# Minibinder mutations at the surface of a Rathayibacter PadR-family protein

The binder covers a surface built from helices, loops and neighboring strands, where aromatic and aliphatic side chains lie between positively charged ones. This surface belongs to the target, a transcription regulator PadR N-terminal domain-containing protein from Rathayibacter.

Target sequence: MTPPLPPTAFWILTVLSRGRRHGYAILAEARELSSGDAVLKVPTLYSALERLTADGLVAVDGEEVSDGRLRRFFRLTGAGGKALATELARLQVMVEQGSAALRERPEGVVA

Starting sequence of the 77-residue minibinder: GIALIARELENPEELSADDLIEIFVDLIMAVEAGEKYKKSTADLAISRLRRGFKHHGLEAEYQDFYEQFKEAVAAKQ

All structures and binding outcomes here are computed, not measured. Each candidate is made from, and compared with, the parent sequence, meaning the best design up to that point.

## 1. I23L

I23L is predicted to leave binding about the same. In binder helix 2, isoleucine rests against target R69, whereas leucine only grazes it. Binder D18 meanwhile gains a hydrogen bond to target H22, which may offset the looser fit. The mutation is not kept.

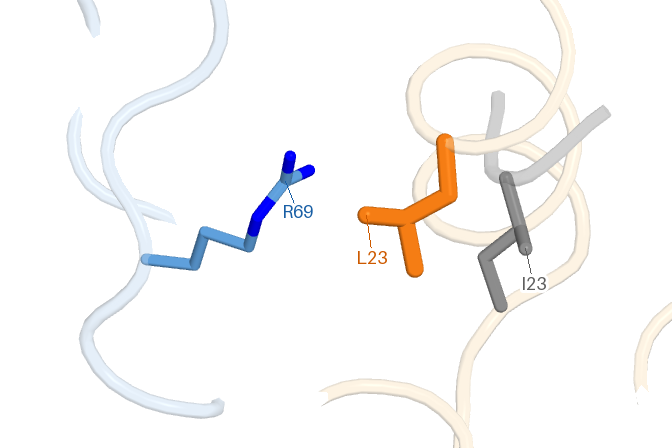
I23L beside target R69, with the old side chain in gray, the new one in orange and the target in blue. Only one of the repeated predictions is pictured each time, with dashes for its possible hydrogen bonds; the text counts only contacts that most of the models share.

## 2. I23Y

With I23Y, predicted binding is again essentially unchanged. Tyrosine lies against target R69 as isoleucine does, and binder E22 gains a salt bridge to target R71. The position seems to have room for a ring without rewarding it, and the parent sequence stays.

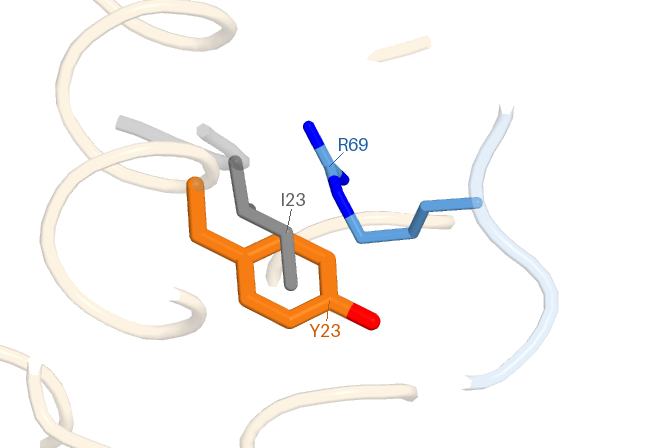
I23Y next to target R69.

## 3. E8K+E22I+V25I+I28Q

E8K+E22I+V25I+I28Q is predicted to diminish binding. In the parent sequence, binder E8 forms a salt bridge with target R69, E22 lies at the fringe of target R69 and R71, and V25 and I28 both touch target V42. The candidate cannot be placed reliably, so its contacts are unknown. Losing negative charge near the arginines and putting a polar glutamine by V42 are both plausible costs.

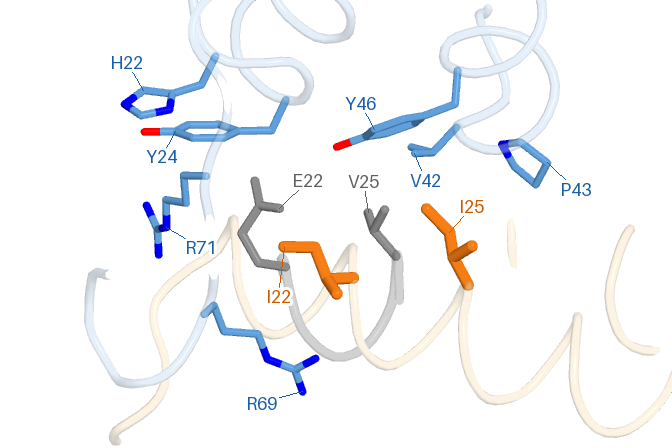
V25I and E22I among target Y24, V42, Y46, R69 and R71.

## 4. D19W+E22W+I28M+E71W

Predicted binding diminishes with D19W+E22W+I28M+E71W. The mutations remove the salt bridges from binder D19 to target R71 and from binder E71 to target K41. No dependable pose emerges, but bulky, neutral tryptophans probably suit these basic residues less well than acids do.

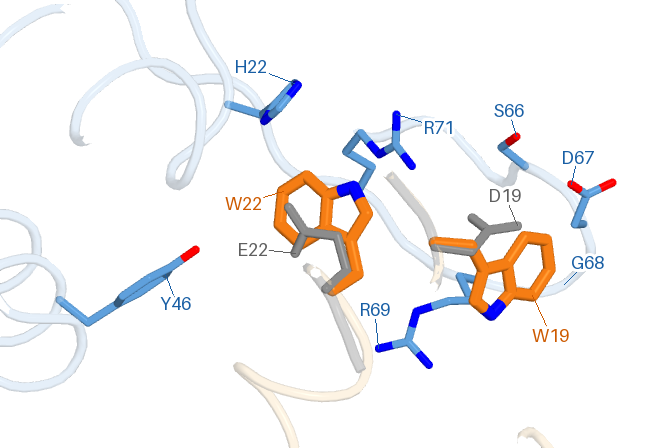
E22W and D19W, laid onto the parent sequence's pose, near target H22, D67, R69 and R71.

## 5. D19E+D26E+E32K+F65L

The combination D19E+D26E+E32K+F65L is expected to diminish binding. It lengthens the acids that pair with target R71 and R69, reverses a charge beside target P43, and removes the helix 4 ring that meets target Y24 and V42. Any of these could disturb the fit, and the modelled complex is too uncertain to tell them apart.

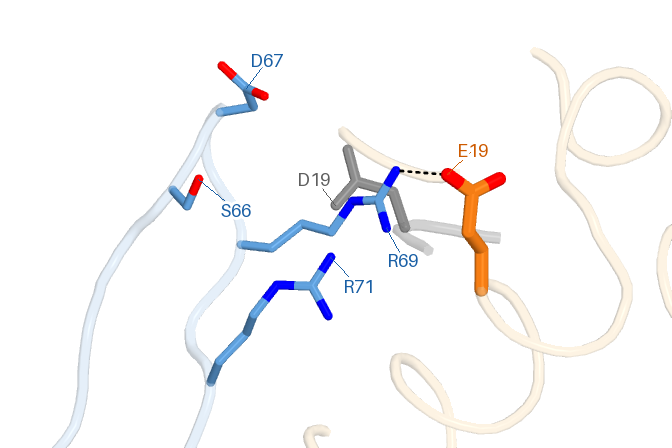
D19E with target S66, D67, R69 and R71.

## 6. L4Q+I21P+I23L+E32I

L4Q+I21P+I23L+E32I is predicted to boost binding greatly, and this candidate becomes the parent sequence. In binder helix 1, L4 has no lasting target contact, but Q4 hydrogen bonds to the backbone of target G68. In helix 2, P21 keeps the contact with target Y24, and L23 the one with R69. Where E32 touches target P43, I32 reaches Y46 as well, and a hydrocarbon side chain is a natural partner for those rings.

The binder also shifts. Its E22 settles against target H22, D26 hydrogen bonds to that histidine, and V25 trades target Y46 for Y24. Binder I28 leaves target P43, and D19 escapes the like charge of target D67. The gain cannot be assigned to any single mutation, although I23L alone is neutral in candidate 1.

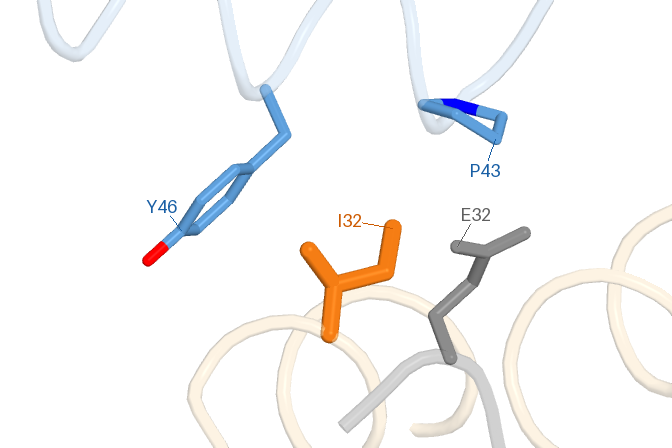
E32I beside target P43 and Y46.

## 7. D18L+L23R+D26S+A33D

For D18L+L23R+D26S+A33D, the prediction is sharply diminished binding. Without a trustworthy pose, only the old contacts offer clues. L23R brings a positive charge next to target R69, D26S shortens and neutralizes a hydrogen-bond partner of target H22, and A33D puts an acid where alanine meets target Y46. Binder D18 only brushes target Y24 to begin with.

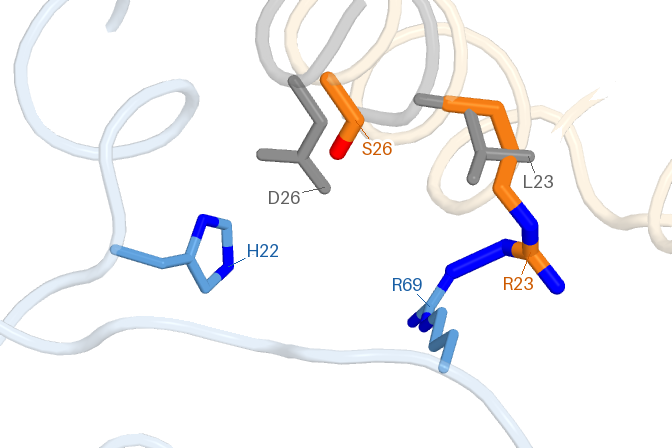
L23R and D26S near target H22 and R69.

## 8. P21V

On its own, P21V is predicted to diminish binding severely. Proline sits against target Y24, while the valine candidate finds no well-defined position on the target. Both residues are small and nonpolar, so the difference probably lies in proline's ring shape or its restraint of the helix 2 backbone.

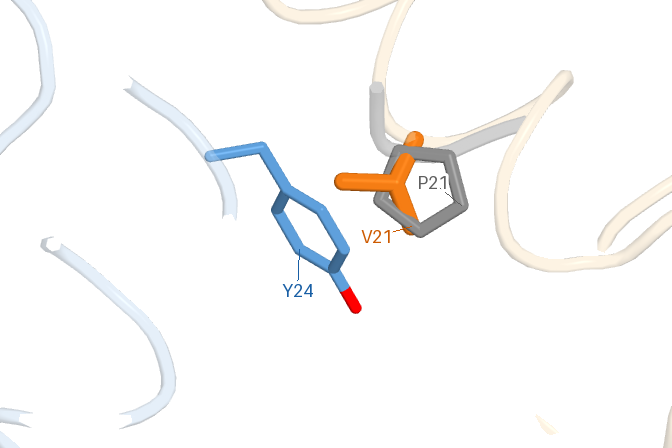
P21V next to target Y24.

## 9. P21I+L23E+D26N+I28L

Modelled binding is greatly diminished by P21I+L23E+D26N+I28L. Binder I21 and L28 still touch target Y24 and V42, respectively. E23 gains a salt bridge to target R69, but binder E8 loses its own, and N26 gives up the hydrogen bond to target H22, merely skimming L70.

Elsewhere, binder M29 parts from target L45 and F65 from Y24. New contacts, including a hydrogen bond from binder D18 to target Y24, apparently do not compensate. Candidate 8 makes the missing proline a likely contributor.

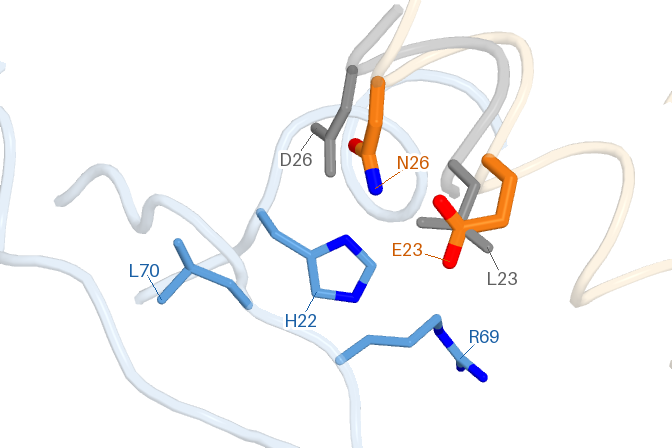
D26N and L23E with target H22, R69 and L70.

## 10. V25Y

V25Y is predicted to diminish binding. Valine fits against target G23, Y24 and V42, and tyrosine extends that reach to L27 and L45. However, binder E22 and D26 lose their hold on target H22, and M29 loses L45. The larger ring seems to win its contacts at the expense of its helix 2 neighbors.

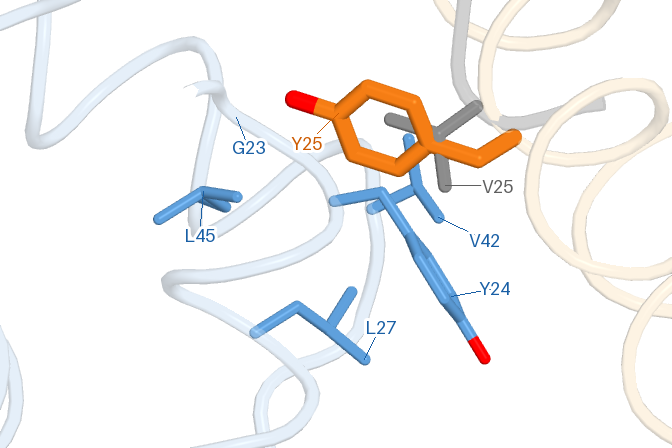
V25Y among target G23, Y24, L27, V42 and L45.

## 11. Q68D

Q68D makes little difference to predicted binding. Like glutamine, aspartate at this helix 4 position touches target K41 and hydrogen bonds to the V42 backbone, and it also nestles against V42 and P43. Binder E71 gains contact with target P43, while D64 loses its salt bridge to K41. These changes may cancel out, and Q68 is retained.

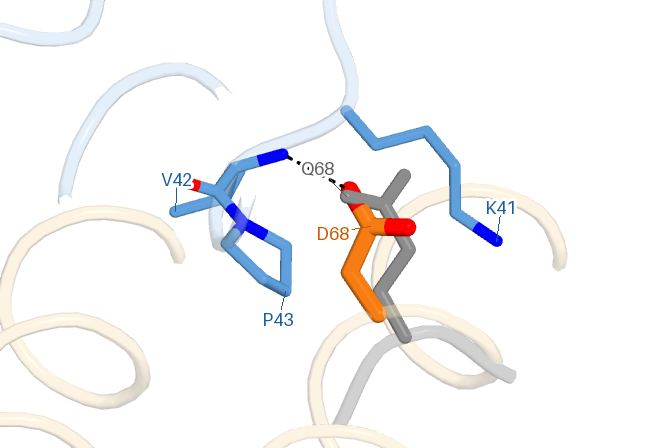
Q68D beside target K41, V42 and P43.

## 12. V25Y+D26E+I28Y+D64Q

Together, V25Y+D26E+I28Y+D64Q are expected to diminish binding steeply. Tyrosines replace aliphatic residues that meet target V42, the acid bonded to target H22 grows longer, and the charge paired with target K41 disappears. The new arrangement is unresolved, though crowding is plausible. V25Y alone costs less, suggesting that the other mutations add to the damage.

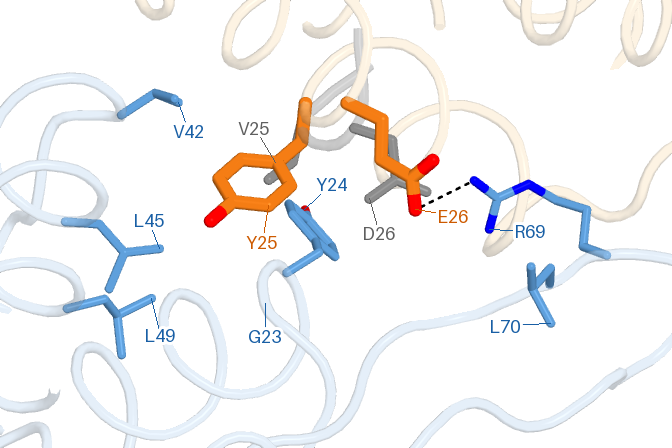
V25Y and D26E near target Y24, V42, L45 and R69.

## 13. E22D

Predicted binding holds roughly steady with E22D. The shorter acid keeps the salt bridges to target R69 and R71, though it no longer lies against Y24. It gains a hydrogen bond to target H22 as binder D26 loses one. Charge may matter more than length here, and the parent sequence keeps E22.

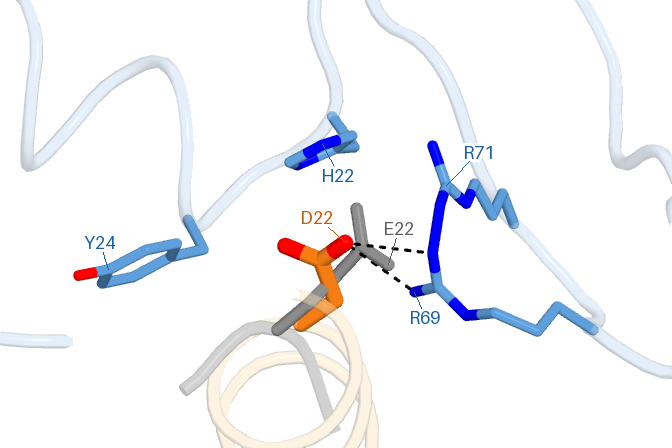
E22D with target H22, Y24, R69 and R71.

## 14. E8V

E8V is predicted to boost binding and is carried into the parent sequence. In binder helix 1, glutamate both leans on target R69 and forms a salt bridge with it, whereas valine keeps only the nonpolar contact. The contacts alone do not explain the gain. Perhaps R69, already paired with binder E22, has little use for another acid.

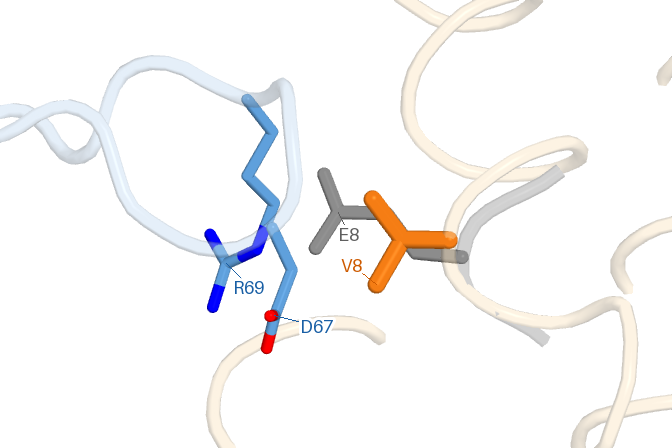
E8V near target D67 and R69.

## 15. I32L

I32L leaves expected binding much as it is. Leucine covers target P43 and Y46 just as isoleucine does, which suggests that the branching of this nonpolar side chain matters little. I32 stays.

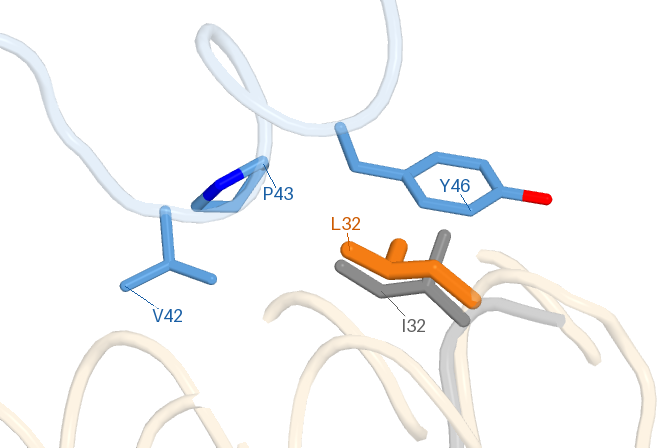
I32L beside target V42, P43 and Y46.

## 16. Q68W

Q68W is predicted to diminish binding drastically. Glutamine lies along target K41 and hydrogen bonds to the V42 backbone, but with tryptophan no credible complex is obtained. Since the smaller aspartate is tolerated, the indole is probably too bulky or unable to make that bond.

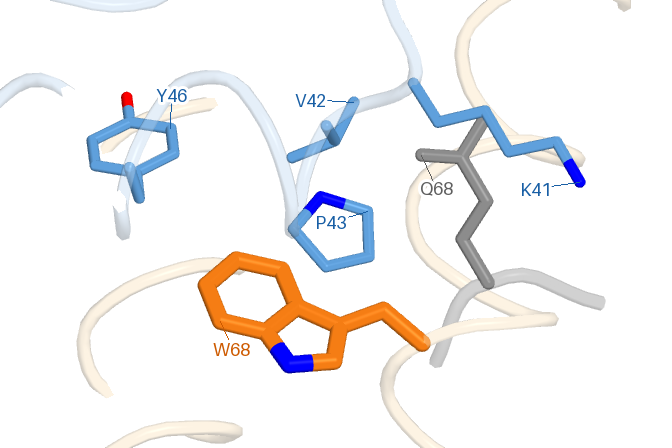
Q68W with target K41, V42, P43 and Y46.

## What this target wants from a binder

The best design overall is candidate 14, which carries L4Q+E8V+I21P+I23L+E32I. Its interface is modelled with confidence, and it is predicted to bind far better than the start.

Final sequence: GIAQIARVLENPEELSADDLPELFVDLIMAVIAGEKYKKSTADLAISRLRRGFKHHGLEAEYQDFYEQFKEAVAAKQ

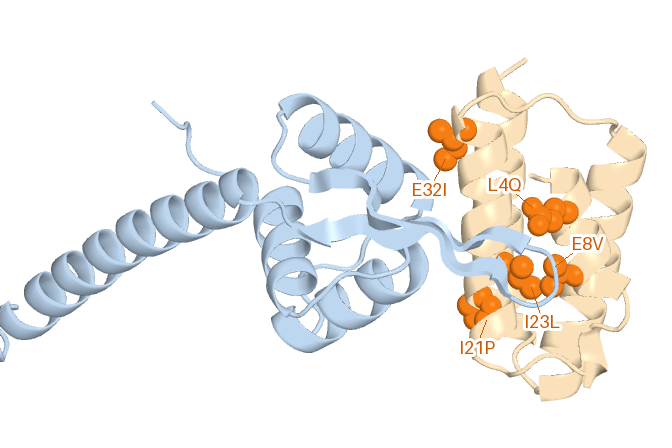
The whole final complex, with the target in pale blue, the binder in pale orange and side chains that differ from the start as orange spheres.

The predictions favor a nonpolar face on binder helix 2. P21 meets target Y24, V25 spans Y24 and V42, I28 adjoins V42, and M29 covers V42, L45 and Y46. Isoleucine or leucine at binder position 32 suits target P43 and Y46, with A33 also against Y46. From helix 4, F65 joins in at target Y24 and V42.

Around this patch, they favor complementary polar groups: an acid at binder position 22 for target R69 and R71, D26 for target H22 and R69, and D64 for target K41. Binder Q4 and a glutamine or aspartate at position 68 bond to the target backbone, while uncharged V8 and L23 flank target R69.

The clearest things to avoid are replacing binder P21, even with valine, and putting large aromatics at positions 25 or 68. Stripping the helix 2 acids, or adding charge to its nonpolar face, also looks unfavorable, although that evidence comes only from combined mutations.